# Substitutions in a minibinder against a PIN family toxin

The target is a putative bacterial toxin-antitoxin system toxin component of the PIN family.

Target sequence: MLVVLDSNVIVAALRSRQGASFELLRQLRDGRFTIAVSVPLALEYEAVLVRHASELGLGSSEAIGLVDYLCDVAQRQEIHFLWRPTLTDPRDEFILELAVAAGCDAIVTHNVRDFAGAHRFGVAVMTPAAFLQRLEEKK

Starting binder sequence: MFKRYKELFQERYQKIADKFGGVATDYEDYSEEEQEELFNRFLARNPYNKMSEKQRELFEEILAF

In silico complex, binder last:
């Protein structure tokens, strides 16, 4: 199963080790699913960690290390520049573009509404908790 | 300020693209329109003028790495 993780999943995973997002990163480490990453998404992961650095107690080496890890385990995807915006908020378009280009089954996000148009491309949108439940059903 | 932010973005973009082992297009090989779109998408999600000075310093450390 190949998915894109929205940046809010990465932040939530670091905020609480008790939550679904943290468990999802643990299952990623265990090889239970695959993520797709593009260069713009890796940059976004770095930037979002900077925005939350004080809250999360992160330094630069920790942020770089996490994003390097995600890129190392990911299917790396070149972007192709789609000029036809689909989403209500154009700031999220690059995530949908990646999911379509890589042939992802889903986008995993805490904010499902941000990706309301994704179903038109055969891309499911689900929360980390919903995705974990789907992984358990596929055992 | 924006000029410096854009230059740091371009440098970091290329450093990450290098880690993709030839999968990613080099930043300089995009058209000027594509380069601008890459930066504008990033700026829209990560406006430099909304960052604290501490956040800017941390981000510059990451970008220079």
């Amino acid at each position: 199963m190949l998915v894109v993780l929205d940046s809010n999943v990465i932040v939530a995973a670091l905020r609480s080790r008790q939550g679904a997002s943290f468990e999802l990163l643990r299952q990623l480490r265990d090889g239970r699913f695959t993520i797709a990453v593009s260069v713009p998404l890796a940059l976004e992961y770095e930037a979002v960690l900077v925005r939350h650095a004080s809250e999360l107690g992160l330094g630069s080496s920790e942020a770089i290390g996490l994003v390097d890890y995600l890129c190392d385990v990911a299917q790396r995807q070149e972007i192709h520049f789609l000029w036809r915006p689909t989403l209500t908020d154009p700031r999220d378009e690059f995530i949908l573009e990646l999911a379509v280009a890589a042939g992802c089954d889903a986008i995993v996000t805490h904010n499902v509404r941000d990706f309301a148009g994704a179903h038109r491309f055969g891309v499911a949108v689900m929360t980390p908790a919903a995705f974990l439940q789907r992984l358990e059903e596929k055992k | 300020m924006f000029k410096r932010y854009k230059e740091l973005f371009q440098e970091r973009y290329q450093k990450i693209a290098d880690k993709f082992g030839g999968v990613a297009t080099d930043y300089e090989d995009y058209s000027e329109e594509e380069q601008e779109e890459l930066f504008n998408r990033f700026l829209a999600r990560n406006p430099y003028n909304k960052m604290s000075e501490k956040q800017r310093e941390l981000f510059e450390e990451i970008l220079a790495f």

All structures and binding effects here come from computation rather than measurement.

## Histidine in place of Phe9, tyrosine in place of Phe20

The binder's Phe9 touches target Leu43, while its Phe20 nestles among target Val37, Ser38, Val39, Cys71 and Arg76. Do these first-helix substitutions leave binding unchanged?

No, predicted binding falls sharply, and no reliable bound structure emerges. Added polarity may disturb both contacts, but this mutant cannot separate the effects.

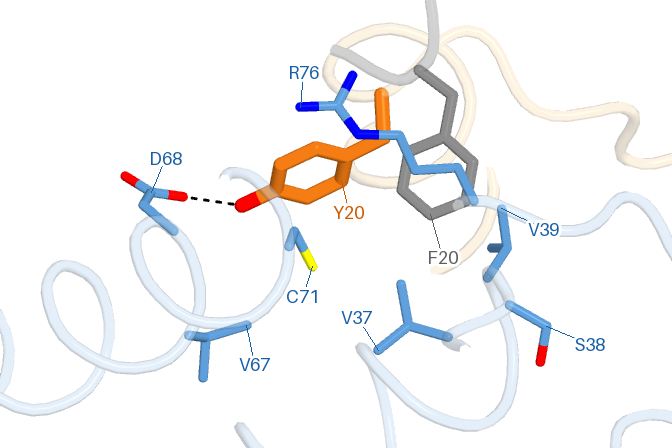
Tyrosine (orange) in place of Phe20 (gray), with target residues including Val39, Cys71 and Arg76 in blue. These views use one predicted model apiece and draw its polar contacts as dashes; only those that persist from model to model count as bonds in the text.

## Serine in place of Arg41

Arg41, in the binder's second helix, forms a salt bridge with target Glu97. Does serine do anything to binding at all?

Yes, it strengthens predicted binding, and this mutant becomes the current lead. Ser41 makes no lasting contact, and binder Arg45 loses bonds to target Arg91 and Asp92. However, binder Thr25 and Tyr30 gain hydrogen bonds to target Glu78, which may compensate.

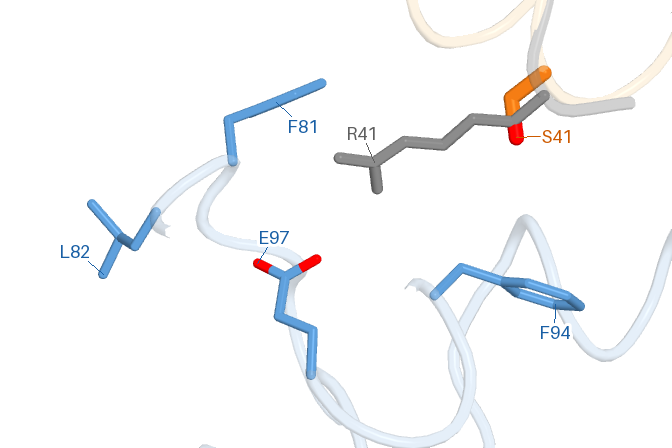
Serine in place of Arg41, with target Phe81, Phe94 and Glu97.

## Tyrosine in place of Glu34

Binder Glu34, in the second helix, rests against target Phe81. True or false: tyrosine changes binding very little?

False; predicted binding deteriorates. Tyr34 touches target His80 and Phe81 and hydrogen-bonds to the target's Ile79 backbone, but binder Tyr30 and Leu38 lose packing there. The ring may displace its neighbors.

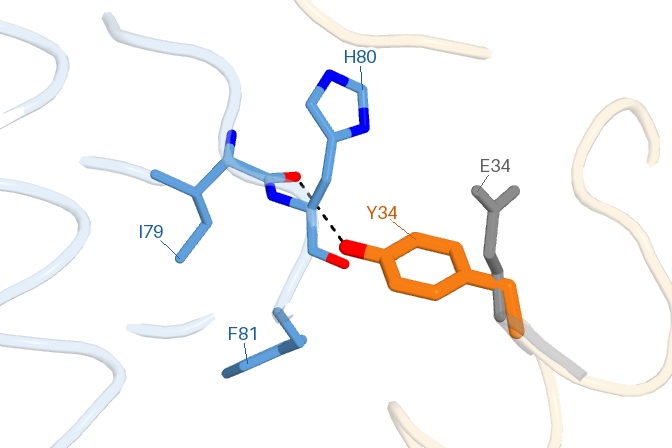
Tyrosine in place of Glu34, with target Ile79, His80 and Phe81.

## Serine in place of Glu61

Glu61, in the binder's third helix, hydrogen-bonds to target Ser60. Should we expect serine to leave binding intact, or change it?

Expect it to stay about the same, so the current lead keeps glutamate. Ser61 only grazes target Ser60, suggesting that the hydrogen bond contributes little.

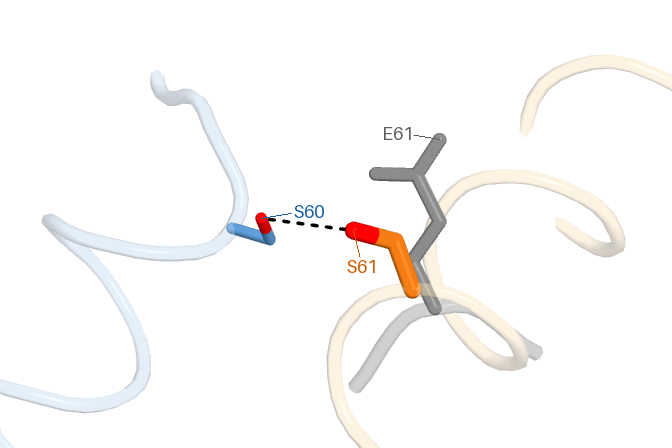
Serine in place of Glu61, with target Ser60.

## Methionine in place of Tyr13

Tyr13, in the binder's first helix, covers target Val39, Pro40 and Leu43. If we introduce methionine, should the binder improve?

No, expect a steep decline, with no dependable placement on the target. A flexible chain probably cannot replace the broad ring on this nonpolar patch.

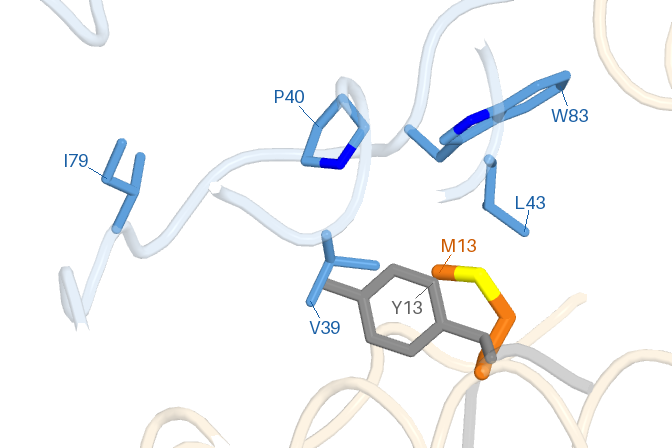
Methionine in place of Tyr13, with target Val39, Pro40 and Leu43.

## Tyrosine in place of Phe20

Binder Phe20 fills the site lined by target Val37, Ser38, Val39, Cys71 and Arg76. What does tyrosine alone do to binding?

It greatly weakens predicted binding. Tyr20 retains only target Cys71, and binder Val23 loses target Arg76 and Gln77. The site apparently cannot accommodate the added hydroxyl.

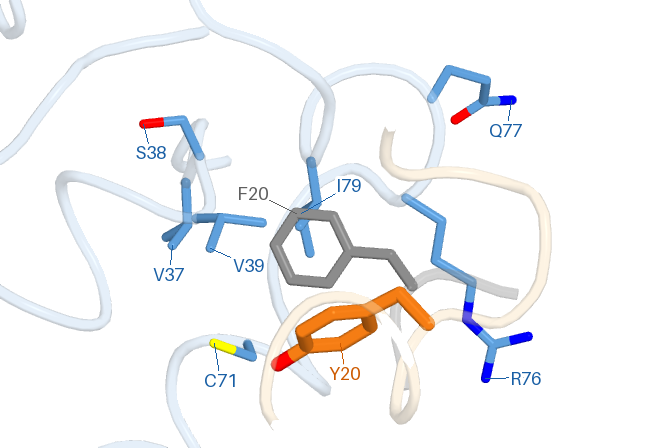
Tyrosine in place of Phe20, with target Val39, Cys71 and Arg76.

## Histidine in place of Ala24

Ala24, in a binder loop, brushes target Val39 and Glu78. Does histidine leave binding unchanged?

No, predicted binding goes down. His24 only skims target Glu78, while binder Val23 and Tyr30 lose contacts. The larger side chain may shift the loop.

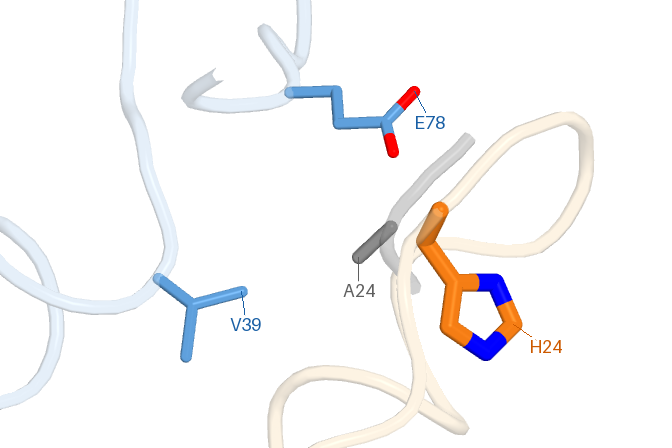
Histidine in place of Ala24, with target Val39 and Glu78.

## Threonine in place of Ile16

Ile16, in the binder's first helix, lies against target Val39, Ala42 and Leu43. Does threonine affect binding at all?

Yes, it weakens modelled binding. Thr16 reaches only target Val39, and the binder loop loses hydrogen bonds to target Glu78. Threonine seems too small and polar for this hydrophobic surface.

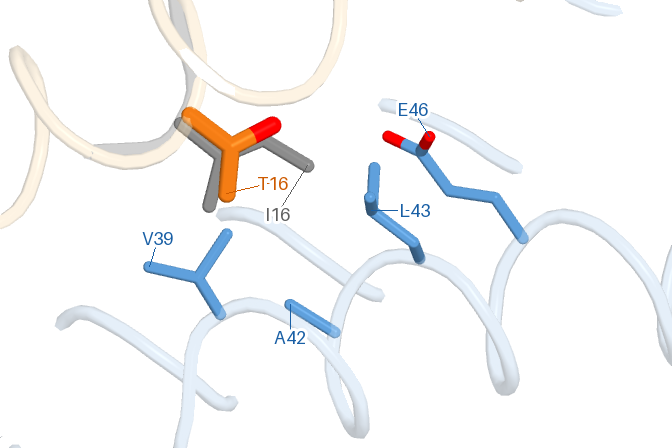
Threonine in place of Ile16, with target Val39, Ala42 and Leu43.

## Asparagine in place of Phe20

The binder's Phe20 ring spans the site around target Val39, Cys71 and Arg76. True or false: asparagine makes little difference?

False; predicted binding deteriorates severely. Asn20 holds no stable contact, and the adjoining loop loses some of its own. A short amide probably leaves the site unfilled.

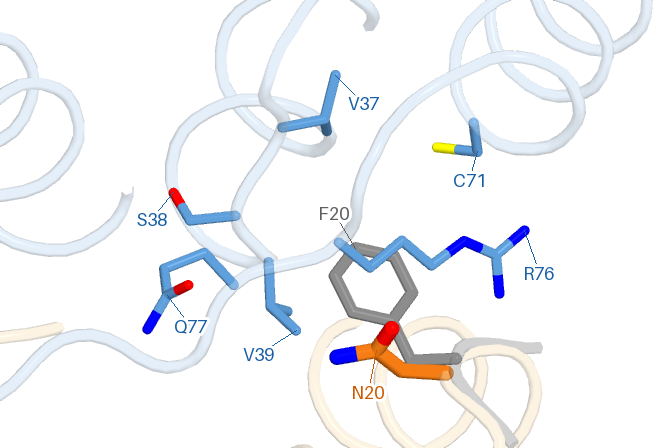
Asparagine in place of Phe20, with target Val37, Cys71 and Arg76.

## Threonine in place of Arg12

Arg12, in the binder's first helix, leans on target Leu43 and forms a salt bridge with target Glu46. Should threonine leave binding intact, or change it?

Expect a large change for the worse, with no convincing bound arrangement. Threonine likely lacks both the reach and the charge needed here.

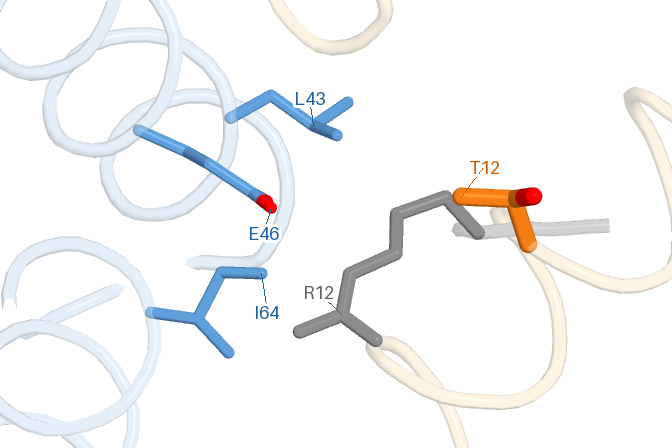
Threonine in place of Arg12, with target Leu43, Glu46 and Ile64.

## Leucine in place of Phe59

Phe59, in the binder's third helix, contacts target Ala47 and Val50. If we introduce leucine, should the binder improve?

Yes, improvement is expected, and Leu59 joins Ser41 in the current lead. Leucine touches the same residues, so the contacts do not explain the gain. It may simply fit these small nonpolar side chains better.

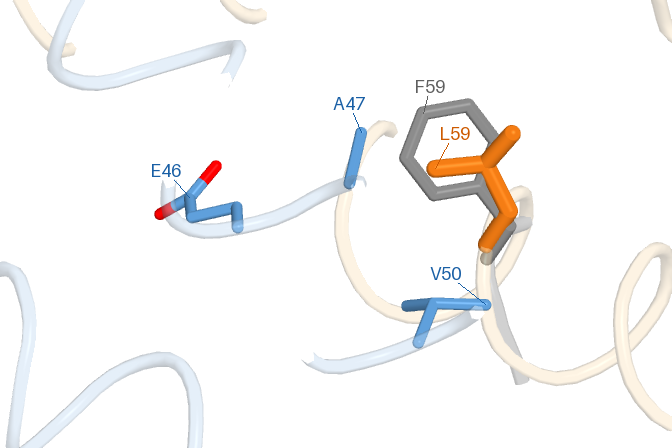
Leucine in place of Phe59, with target Glu46, Ala47 and Val50.

## Arginine in place of Leu58

Binder Leu58, in the third helix, sits against target Val50 and Ser60. What does arginine do to binding?

Nothing notable; predicted binding holds steady, and the current lead keeps leucine. Arg58 retains target Val50 and hydrogen-bonds to target Ser54, while binder Gln55 loses its bond to target Arg51. Gains and losses may cancel.

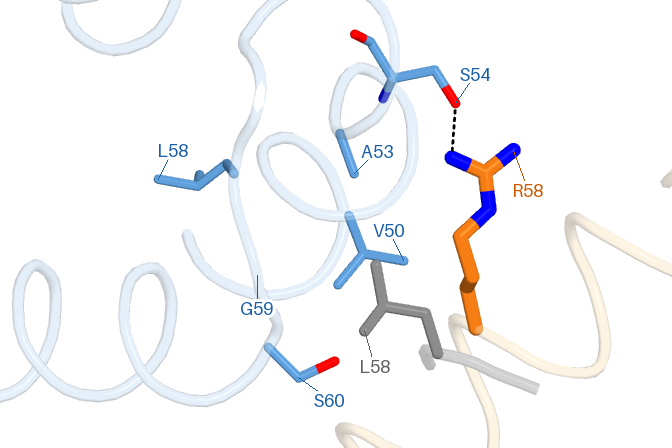
Arginine in place of binder Leu58, with target Val50, Ser54 and Ser60.

## Aspartate in place of Phe20, glycine in place of Leu38

Binder Phe20 occupies the site around target Cys71, and second-helix Leu38 meets target Ile79 and Phe81. Does this pair of substitutions leave binding unchanged?

No, predicted binding drops steeply, and the complex cannot be modelled reliably. Burying a charge, losing packing or loosening the helix with glycine could each contribute.

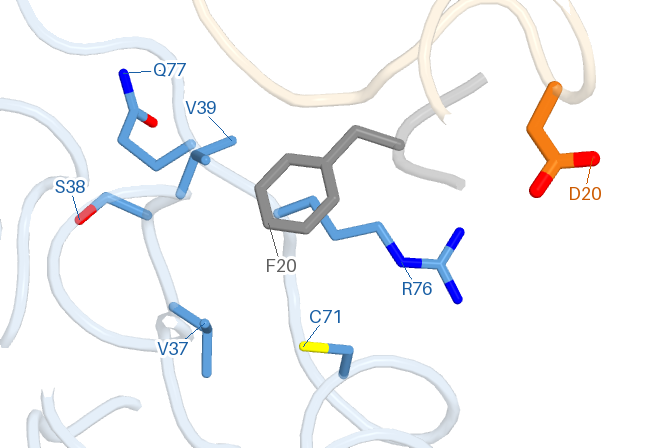
Aspartate in place of Phe20, laid onto the earlier design's pose, with target Val39, Cys71 and Arg76.

## Aspartate in place of Glu34

Binder Glu34 lies alongside target Phe81. Does shortening it to aspartate do anything to binding?

Yes, it weakens predicted binding. Asp34 keeps both the charge and the contact with target Phe81, so the cause is unclear.

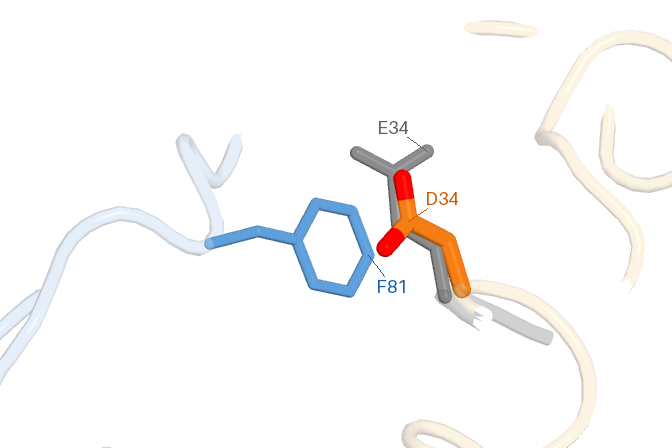
Aspartate in place of Glu34, with target Phe81.

## Arginine in place of Ser41, valine in place of Ile62

Binder Ser41 has no steady partner, while third-helix Ile62 touches target Glu46, Ser60 and Ile64. True or false: these substitutions change binding very little?

False; predicted binding improves, and both enter the current lead. Arg41 regains its salt bridge to target Glu97 and touches target Phe81, while Val62 keeps isoleucine's partners. Binder Glu33 and Glu37 now reach target Trp83. The wider contact may help, but neither substitution can take sole credit.

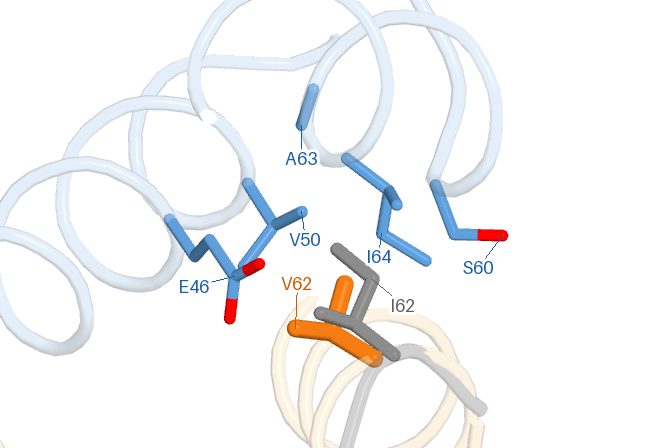
Valine in place of Ile62, with target Glu46, Ser60 and Ile64.

## Lysine in place of Arg12

Binder Arg12 still touches target Leu43 and pairs with target Glu46. Should lysine leave binding intact, or change it?

Expect a change for the worse. Lys12 preserves both interactions, so they offer no clear explanation. Arginine's broader charged group may engage the glutamate better.

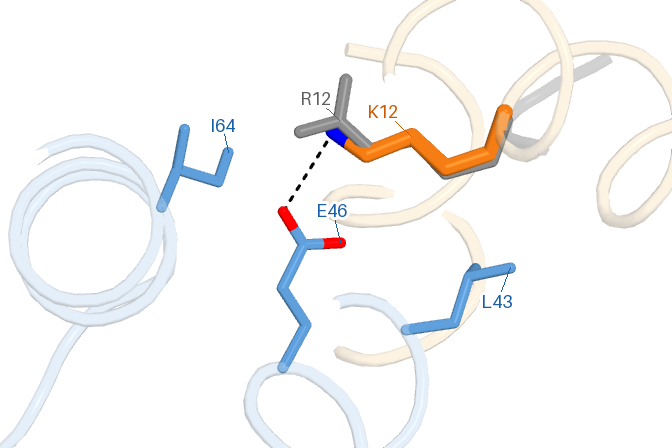
Lysine in place of Arg12, with target Leu43, Glu46 and Ile64.

## Histidine in place of Ala24, valine in place of Leu58

Binder Ala24 grazes target Val39 and Glu78, and binder Leu58 rests on target Val50. If we introduce both substitutions, should the binder improve?

No, expect a large decline. Both positions keep their partners, but binder Thr25 and Tyr30 lose hydrogen bonds to target Glu78. Histidine alone weakens an earlier lead's predicted binding, so it probably contributes; valine's share is unknown.

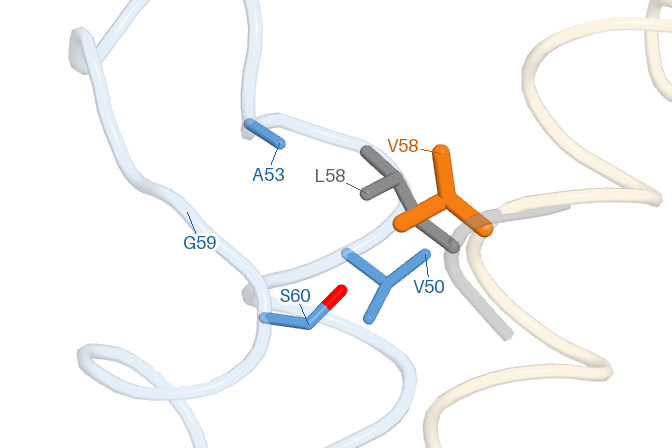
Valine in place of binder Leu58, with target Val50, Ala53 and Ser60.

## The overall best design and what the target favors

The best design carries leucine in place of Phe59 and valine in place of Ile62, with Arg41 restored. Its predicted binding is far better than the starting binder's.

Final sequence: MFKRYKELFQERYQKIADKFGGVATDYEDYSEEEQEELFNRFLARNPYNKMSEKQRELLEEVLAF

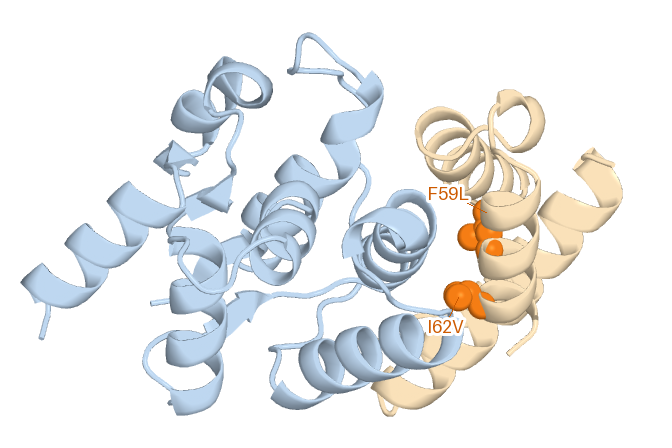
The final complex, with the target pale blue, the binder pale orange and the substituted Leu59 and Val62 side chains as orange spheres.

The predictions favor preserving the binder's first helix: Phe20 in the site around target Cys71, aromatic Tyr13 and hydrophobic Ile16 over target Val39 and Leu43, and Arg12 against target Glu46. They also favor a small residue at binder position 24, in the loop that bonds to target Glu78, and glutamate at position 34 beside target Phe81.

The binder's third helix is more forgiving, doing well with aliphatic Leu59 and Val62 and tolerating Arg58 or Ser61. Binder position 41 is unsettled, since serine wins alone and arginine returns only alongside Val62.

The predictions argue against polar replacements for binder Phe20, smaller side chains at positions 12, 13 and 16, histidine at 24, and tyrosine or aspartate at 34.